The target was a DUF695 domain-containing protein from Pseudomonadota.

Target sequence: MWPFKKQEIKDIANLKSDDHVWSVLEVSGGEGPMLVRVNNTAKEWAKHPKLNIRVGFAIPLKTQNPDGMPNPEENSAFNQIEDELCDLIAKTGPSIQVLAVTTGTFKEFVFYIENASGIEGAHKEAIAKFPEYEVQCYGENDPKWQGYFQWQKA

Starting minibinder sequence: RLILIEIDADGDITLYIYPGADLSGPPPPHWRDPNPEPIREILENADDPEVFTAEDMSEEELEEVLQILSRVGRFSRRRLREILKRLR

In silico complex, binder last:
Amino acid sequence: MWPFKKQEIKDIANLKSDDHVWSVLEVSGGEGPMLVRVNNTAKEWAKHPKLNIRVGFAIPLKTQNPDGMPNPEENSAFNQIEDELCDLIAKTGPSIQVLAVTTGTFKEFVFYIENASGIEGAHKEAIAKFPEYEVQCYGENDPKWQGYFQWQKA
Amino acid sequence: RLILIEIDADGDITLYIYPGADLSGPPPPHWRDPNPEPIREILENADDPEVFTAEDMSEEELEEVLQILSRVGRFSRRRLREILKRLR
């Protein structure tokens, strides 16, 4: 019999909102660059039974730039939007942000959460706080974290 | 091409450049499954990347990294200033 360690289910109360380690992917090709910021700390929480719902916010840019990326002023505005989305999602219960996608036409912020019932309220509040942007939102059941692992190095 | 920038807990940067990797353009505005070849599979099947630590990067590579980091959010003004000091 070979020794093995049982896979531990971490106590969700230990999930911190800060001190996360991130990496950045730049994917470039003929149709324009894409930047994906990936939360490496989230990997140790992947597939947690209380983090089985993927929520994404997709927000079109106001300005389309020749280099295929947001200008600095719009990036700064989106940093504020991202911070507010994190706060709104945290109010729904256990949550972690796993991705931030930046393209020449939109940004998308992706979270895993426990309570789907809070998504509609978070979305409506985000729309109210950022009326100059078209804040789109979706939620899907994703207990295998497929939306996260497609961006991870093995 | 595909570039991976890893930032460890101490703030140290490692740059990976995968020359043969390519993807179709960005996904639609709503989150969806990506292209048929996920980034993970591309990374797992790619040729060995060129790897650079902060002290190994040319000034041009450092500028490219800083430009990428400025566009992706989550890096505070303090962290960007710290990264700049370590690269210089």
């Amino acid at each position: 019999m070979w020794p093995f360690k049982k896979q531990e289910i971490k106590d969700i109360a230990n999930l911190k909102s800060d001190d996360h380690v991130w990496s950045v992917l730049e994917v470039s090709g003929g149709e324009g660059p894409m930047l994906v910021r990936v939360n490496n700390t989230a990997k140790e929480w992947a597939k947690h039974p209380k983090l089985n719902i993927r929520v994404g916010f997709a927000i079109p840019l106001k300005t389309q730039n020749p280099d295929g990326m947001p200008n600095p002023e719009e990036n700064s505005a989106f940093n504020q939007i991202e911070d507010e989305l994190c706060d709104l999602i945290a109010k729904t219960g256990p949550s972690i942000q796993v991705l931030a996608v930046t393209t020449g036409t939109f940004k998308e912020f992706v979270f895993y959460i426990e309570n789907a019932s809070g998504i509609e309220g978070a979305h409506k509040e985000a729309i109210a706080k950022f009326p100059e942007y078209e804040v789109q939102c979706y939620g899907e059941n994703d207990p295998k974290w497929q939306g996260y692992f497609q961006w991870q190095k093995a | 091409r595909l570039i991976l920038i890893e930032i460890d807990a101490d703030g140290d940067i490692t740059l990976y450049i995968y020359p043969g990797a390519d993807l179709s353009g960005p996904p639609p505005p709503h989150w969806r499954d990506p292209n048929p070849e996920p980034i993970r599979e591309i990374l797992e099947n790619a040729d060995d990347p060129e790897v650079f630590t902060a002290e190994d990067m040319s000034e041009e590579e450092l500028e490219e990294v800083l430009q990428i980091l400025s566009r992706v959010g989550r890096f505070s003004r303090r962290r960007l200033r710290e990264i700049l000091k370590r690269l210089r």

All structures and binding changes described here were predicted by computation, and none was measured.

Trial 1 made W31->F and P34->E in the starting binder, and predicted binding stayed put. Binder W31 had rested against target Y138, and binder P34 had grazed target Q150. Neither replacement kept a lasting contact, which suggested that these loop contacts contributed little.

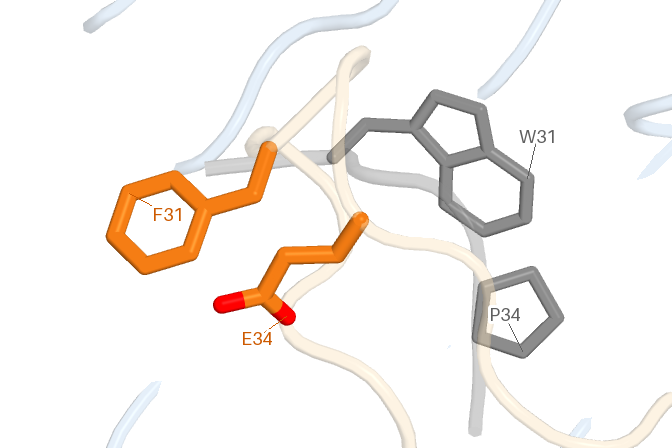
W31->F and P34->E, with the old binder overlaid on the new pose, old side chains gray and new ones orange; target residues, blue in close-ups, were too distant to draw. Here and below, any dashes link polar atoms that lie close in one sampled model; the description keeps to bonds found in a majority of the models.

When trial 2 applied I3->M, P29->N and L43->A, predicted binding stayed flat. Binder M3 kept the isoleucine's backbone hydrogen bond and packing with target E26, as suits a strand pairing through its main chain. Binder N29 lost proline's faint contacts and A43 no longer reached target K153, at no evident net cost.

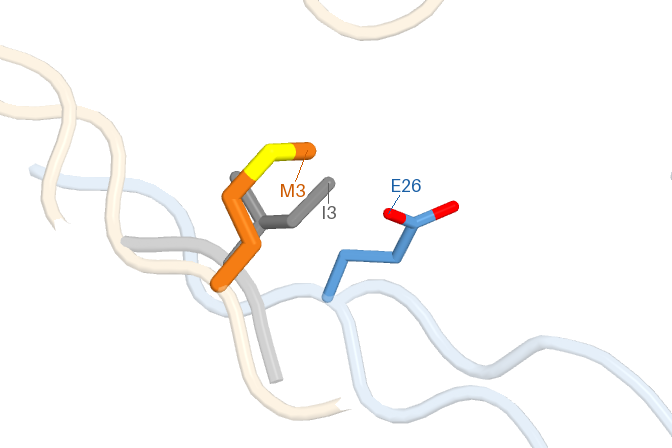
I3->M beside target E26.

The predicted outcome for P26->Y and P28->L in trial 3, with the starting binder as the point of comparison, was a large gain. Binder position 26 moved from target T103 to V27 and M34, a nonpolar patch suited to an aromatic ring. Position 28, which had only brushed target F106, now lay against target E31 and hydrogen-bonded to it through the backbone. Removing two prolines may have let the loop settle differently. Both substitutions were carried into the running best.

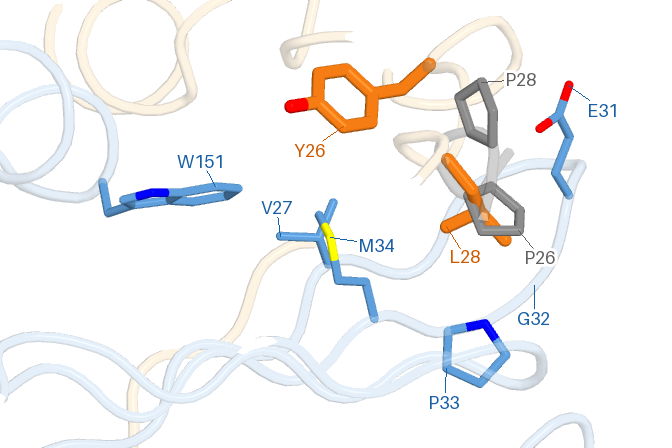
P26->Y and P28->L near target V27, E31 and M34, with the old binder overlaid on the new pose.

Given A9->R and P29->R in trial 4, the model expected diminished binding. Binder R9 reached target V21 and the backbone of D19, where alanine had made no lasting contact. However, binder R29 gave up proline's packing against target M34 and only skimmed F106. A long, charged side chain plausibly suited that hydrophobic spot poorly.

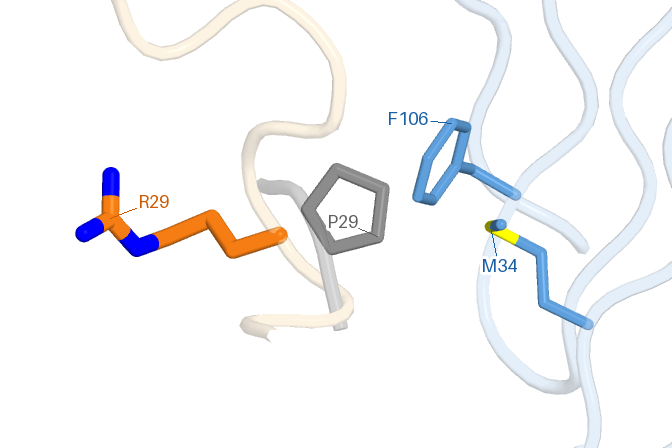
P29->R near target M34 and F106.

Predicted binding after L2->F and I39->V in trial 5 deteriorated sharply. Both original binder residues had touched target L25 and V27, and both replacements lost L25. The shorter valine also lost the backbone hydrogen bond to target Q150. This hydrophobic cluster appeared sensitive to side-chain shape, although either substitution could have been responsible.

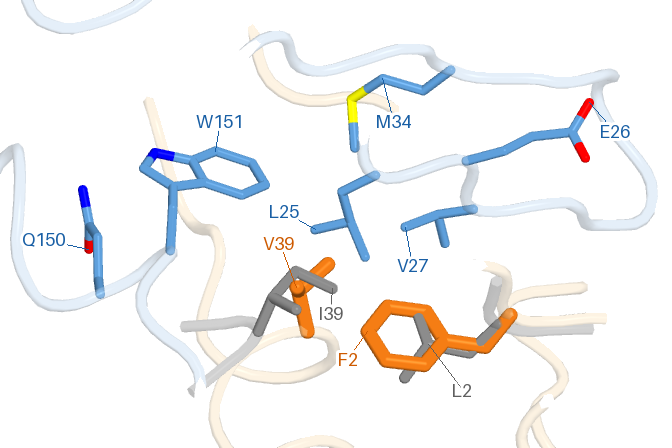
I39->V and L2->F around target L25, V27, Q150 and W151.

Trial 6 made W31->I and L43->I, and predicted binding held level with the running best. Binder position 31 traded target P60 and F106 for L99, V101, E108, V110 and W151, while I43 kept target K153 but lost Q152. Binder L2 and I39 lost packing against target L25 and V27, respectively, perhaps offsetting the new contacts.

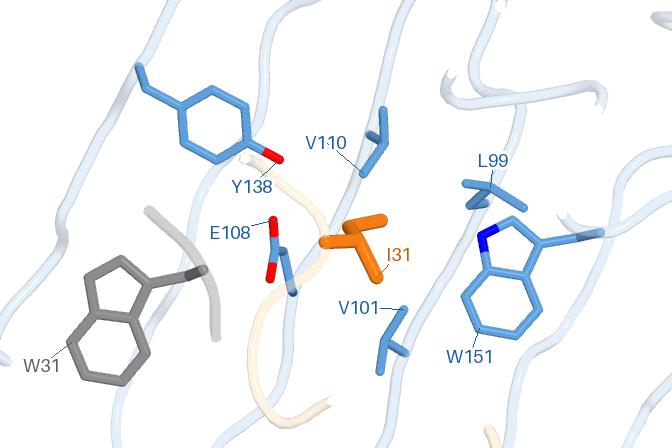
W31->I near target L99, V101, V110 and W151, with the old binder overlaid on the new pose.

When trial 7 applied E44->Q and R74->P, predicted binding fell steeply. Binder R74 had formed salt bridges with target E82 and D83 and a hydrogen bond with Q97, despite sitting near the positive R37. Proline kept only contact with R37, and its rigid ring may have constrained the loop after the binder's second helix. Binder position 44 meanwhile slid from target K153 to A154, and the loss could not be assigned to one site.

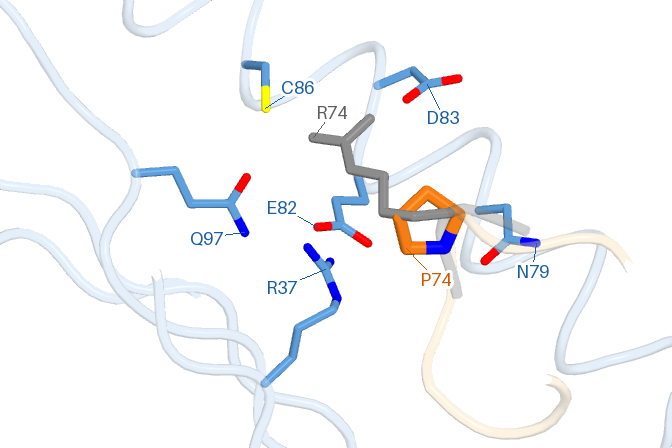
R74->P near target R37, E82, D83 and Q97.

The predicted outcome for L23->F and W31->Y in trial 8, compared with the running best, was a loss. Binder F23 kept target V27 but lost S28, and Y31 touched target A58 instead of P60 and F106. Binder Y26, L28 and P29 also shed contacts, suggesting that the loop as a whole fitted less well.

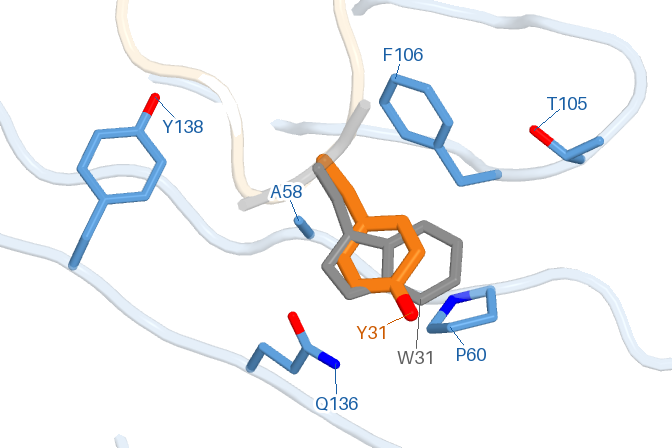
W31->Y near target A58, P60 and F106.

Given L2->H and L69->V in trial 9, the model expected greatly diminished binding, and it could not place the binder reliably. Binder L2 had lain against target L25 and V27, and binder L69 against target V24. A polar ring and a shorter side chain might each have fitted these greasy sites badly, but the new contacts could not be judged.

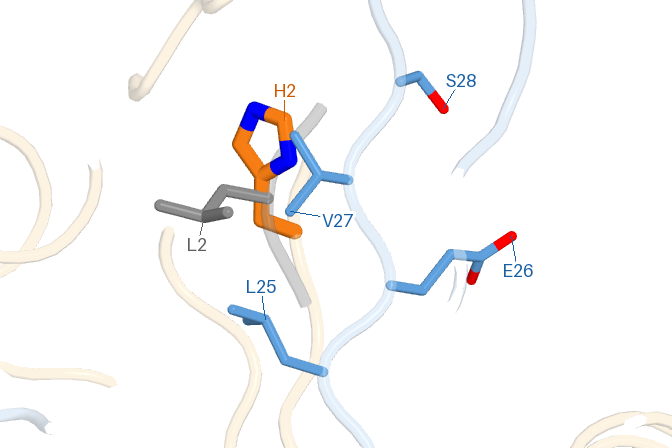
L2->H near target L25 and V27.

Predicted binding after I5->L and L43->A in trial 10 remained comparable. Binder L5 preserved the backbone hydrogen bond to target V24, which needs no particular side chain. Binder A43 lost target Q152 and K153, again suggesting that a large residue there was dispensable.

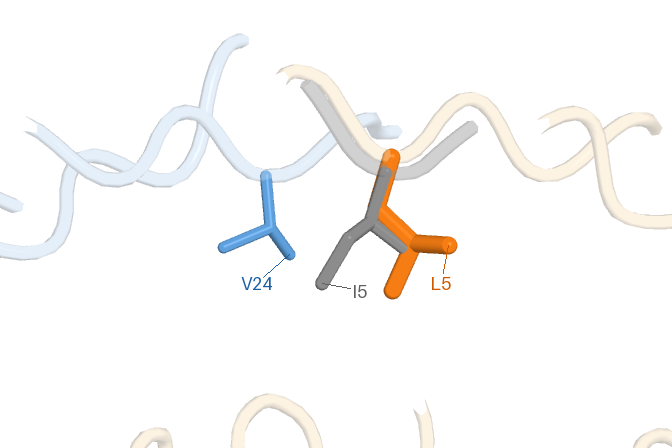
I5->L beside target V24.

Trial 11 made A9->R, P36->A and R74->G, and predicted binding went up. Binder R9 again reached target D19 and V21, so it had now accompanied both a loss and a gain. Binder position 36 made no lasting contact before or after. Binder G74 surrendered arginine's salt bridges but formed a backbone hydrogen bond to target N79 and removed the like charge beside target R37. Glycine's flexibility may have permitted a fit that proline had not. All three substitutions joined the running best.

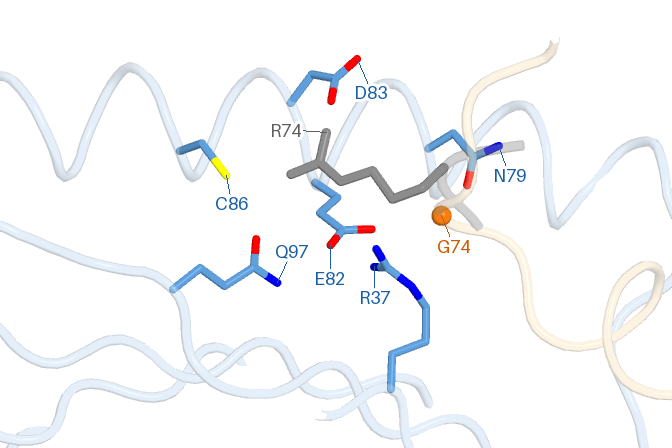
R74->G near target R37, N79, E82 and D83.

When trial 12 applied R71->N and G74->R, predicted binding went down. Binder N71 kept contact with target M69 and N75 and added L35, T102 and K107. The restored binder R74 recovered its salt bridges to target E82 and D83, but lost the bond to N79 and again crowded R37 with positive charge. The extra polar contacts apparently did not compensate, though neither substitution was tested alone.

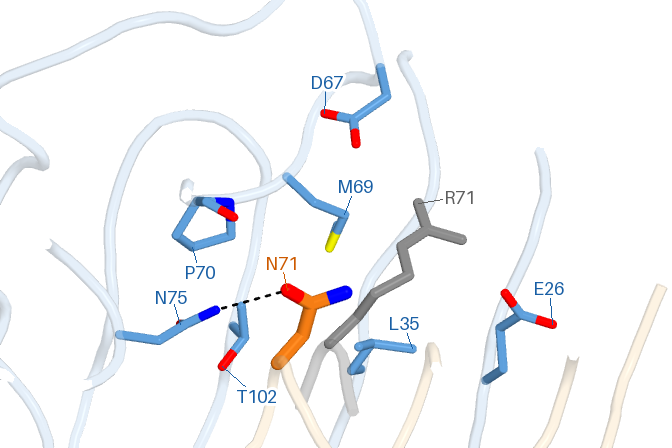
R71->N near target L35, M69, N75 and T102.

The predicted outcome for L23->K and L28->H in trial 13, set against the running best, was a gain. Binder L23 had touched only target V27, whereas lysine stretched along the target from V27 to M34 and hydrogen-bonded to the backbone of S28, G29, G30 and G32. That glycine-rich stretch plausibly suited a long, flexible hydrogen-bond donor. Binder H28 exchanged glancing contacts for packing against the target's aromatic F106 and W151 and a hydrogen bond to E108. Both substitutions were carried forward.

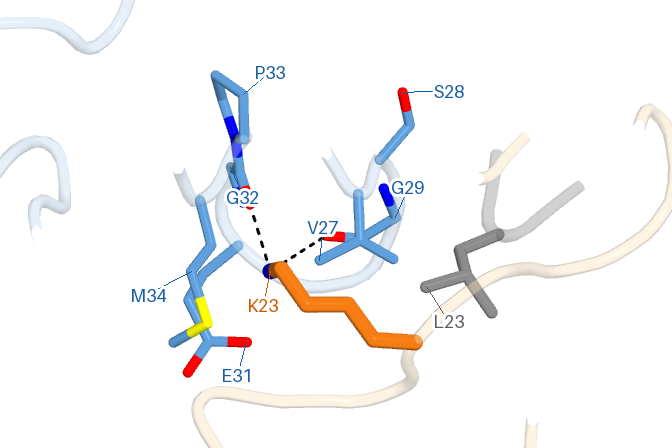
L23->K along target V27, S28, G29, G32 and M34, with the old binder overlaid on the new pose.

Given S70->R and V72->S in trial 14, the model expected diminished binding. Binder R70 turned a faint contact with target N75 into a backbone hydrogen bond. Binder S72 still touched target V24, L35 and R37, but a small polar group probably covered that largely nonpolar site less well than valine. Binder K23 also lost bonds to target S28 and G29.

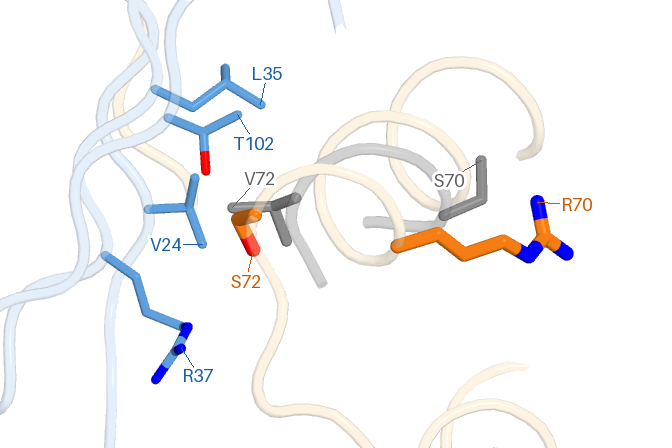
V72->S and S70->R near target V24, L35 and R37.

Predicted binding after R1->M and P27->E in trial 15 deteriorated markedly. Binder M1 retained arginine's backbone hydrogen bond to target S28. Binder E27 lost proline's packing against target M34 and placed a negative charge near target E31. That repulsion was a plausible cause, and the nearby binder K23 also lost contacts with target S28 and G29.

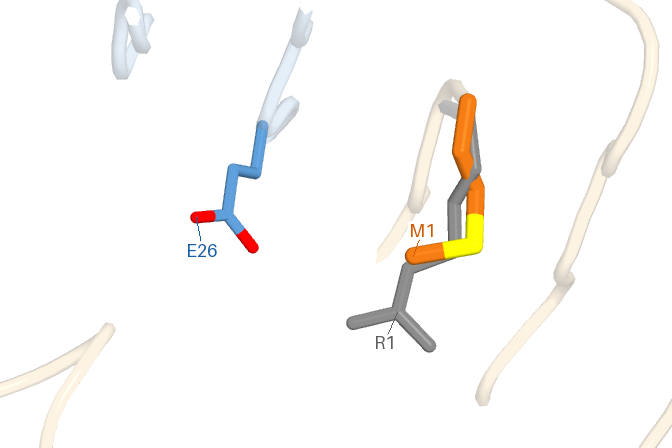
R1->M beside target E26.

Trial 16 made L4->D and R71->A, and predicted binding went up. Binder D4 stayed against target L25, as leucine had, and added a salt bridge to target K153. Binder A71 lost arginine's salt bridge to target D67 but kept the backbone bond to N75 and nestled against M69. The pose shifted, bringing binder E6 to target N40 and K153 while loosening binder R1, L2 and K23, so the gain may have reflected the whole rearrangement. Both substitutions were kept.

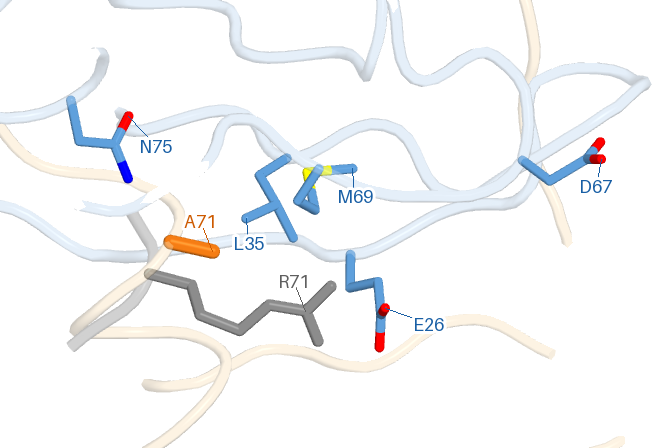
R71->A near target D67, M69 and N75.

This last running best was the best design overall, with a confidently modelled interface and far better predicted binding than the start. Its net substitutions were L4->D, A9->R, L23->K, P26->Y, P28->H, P36->A, R71->A and R74->G.

Final sequence: RLIDIEIDRDGDITLYIYPGADKSGYPHPHWRDPNAEPIREILENADDPEVFTAEDMSEEELEEVLQILSAVGGFSRRRLREILKRLR

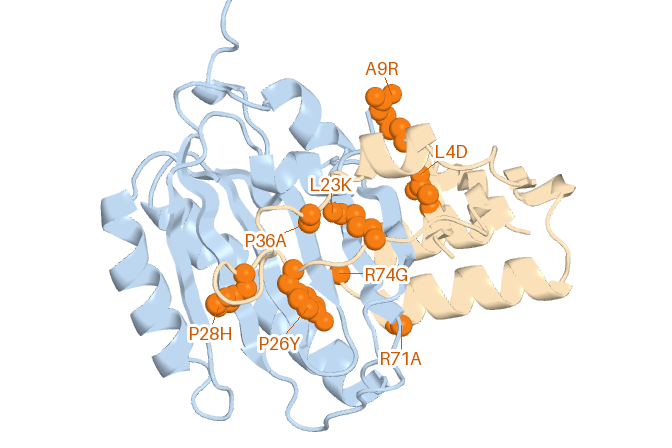
The whole final complex, with the target pale blue, the binder pale orange and side chains that differ from the start as orange spheres.

Taken together, the predictions favored a binder strand paired through positions 3 and 5 with the backbone of target E26 and V24, where similar hydrophobic side chains were tolerated. They favored aliphatic binder residues on both sides of that target strand: L2 and I39 against target V27 and L25, and I68 and V72 around target L35 and V24. Acidic binder residues at 4 and 6 complemented target K153.

In the binder's long loop, the predictions favored tyrosine at 26 against target M34 and F106, proline at 27 and 29, and histidine at 28. Lysine at 23 was also favored, although its partners had moved to target Q150 and W151 in the final pose. Near target M69, N75 and N79, they favored small residues at binder 71 and 74 that made backbone hydrogen bonds. Binder position 43 was permissive, and position 31 accepted phenylalanine or isoleucine.

The changes to avoid, each inferred from combined substitutions, were rings at binder 2, smaller side chains at 39, 69 or 72, acid at 27 near target E31, arginine at 29 near target M34, and proline or arginine at 74 beside target R37.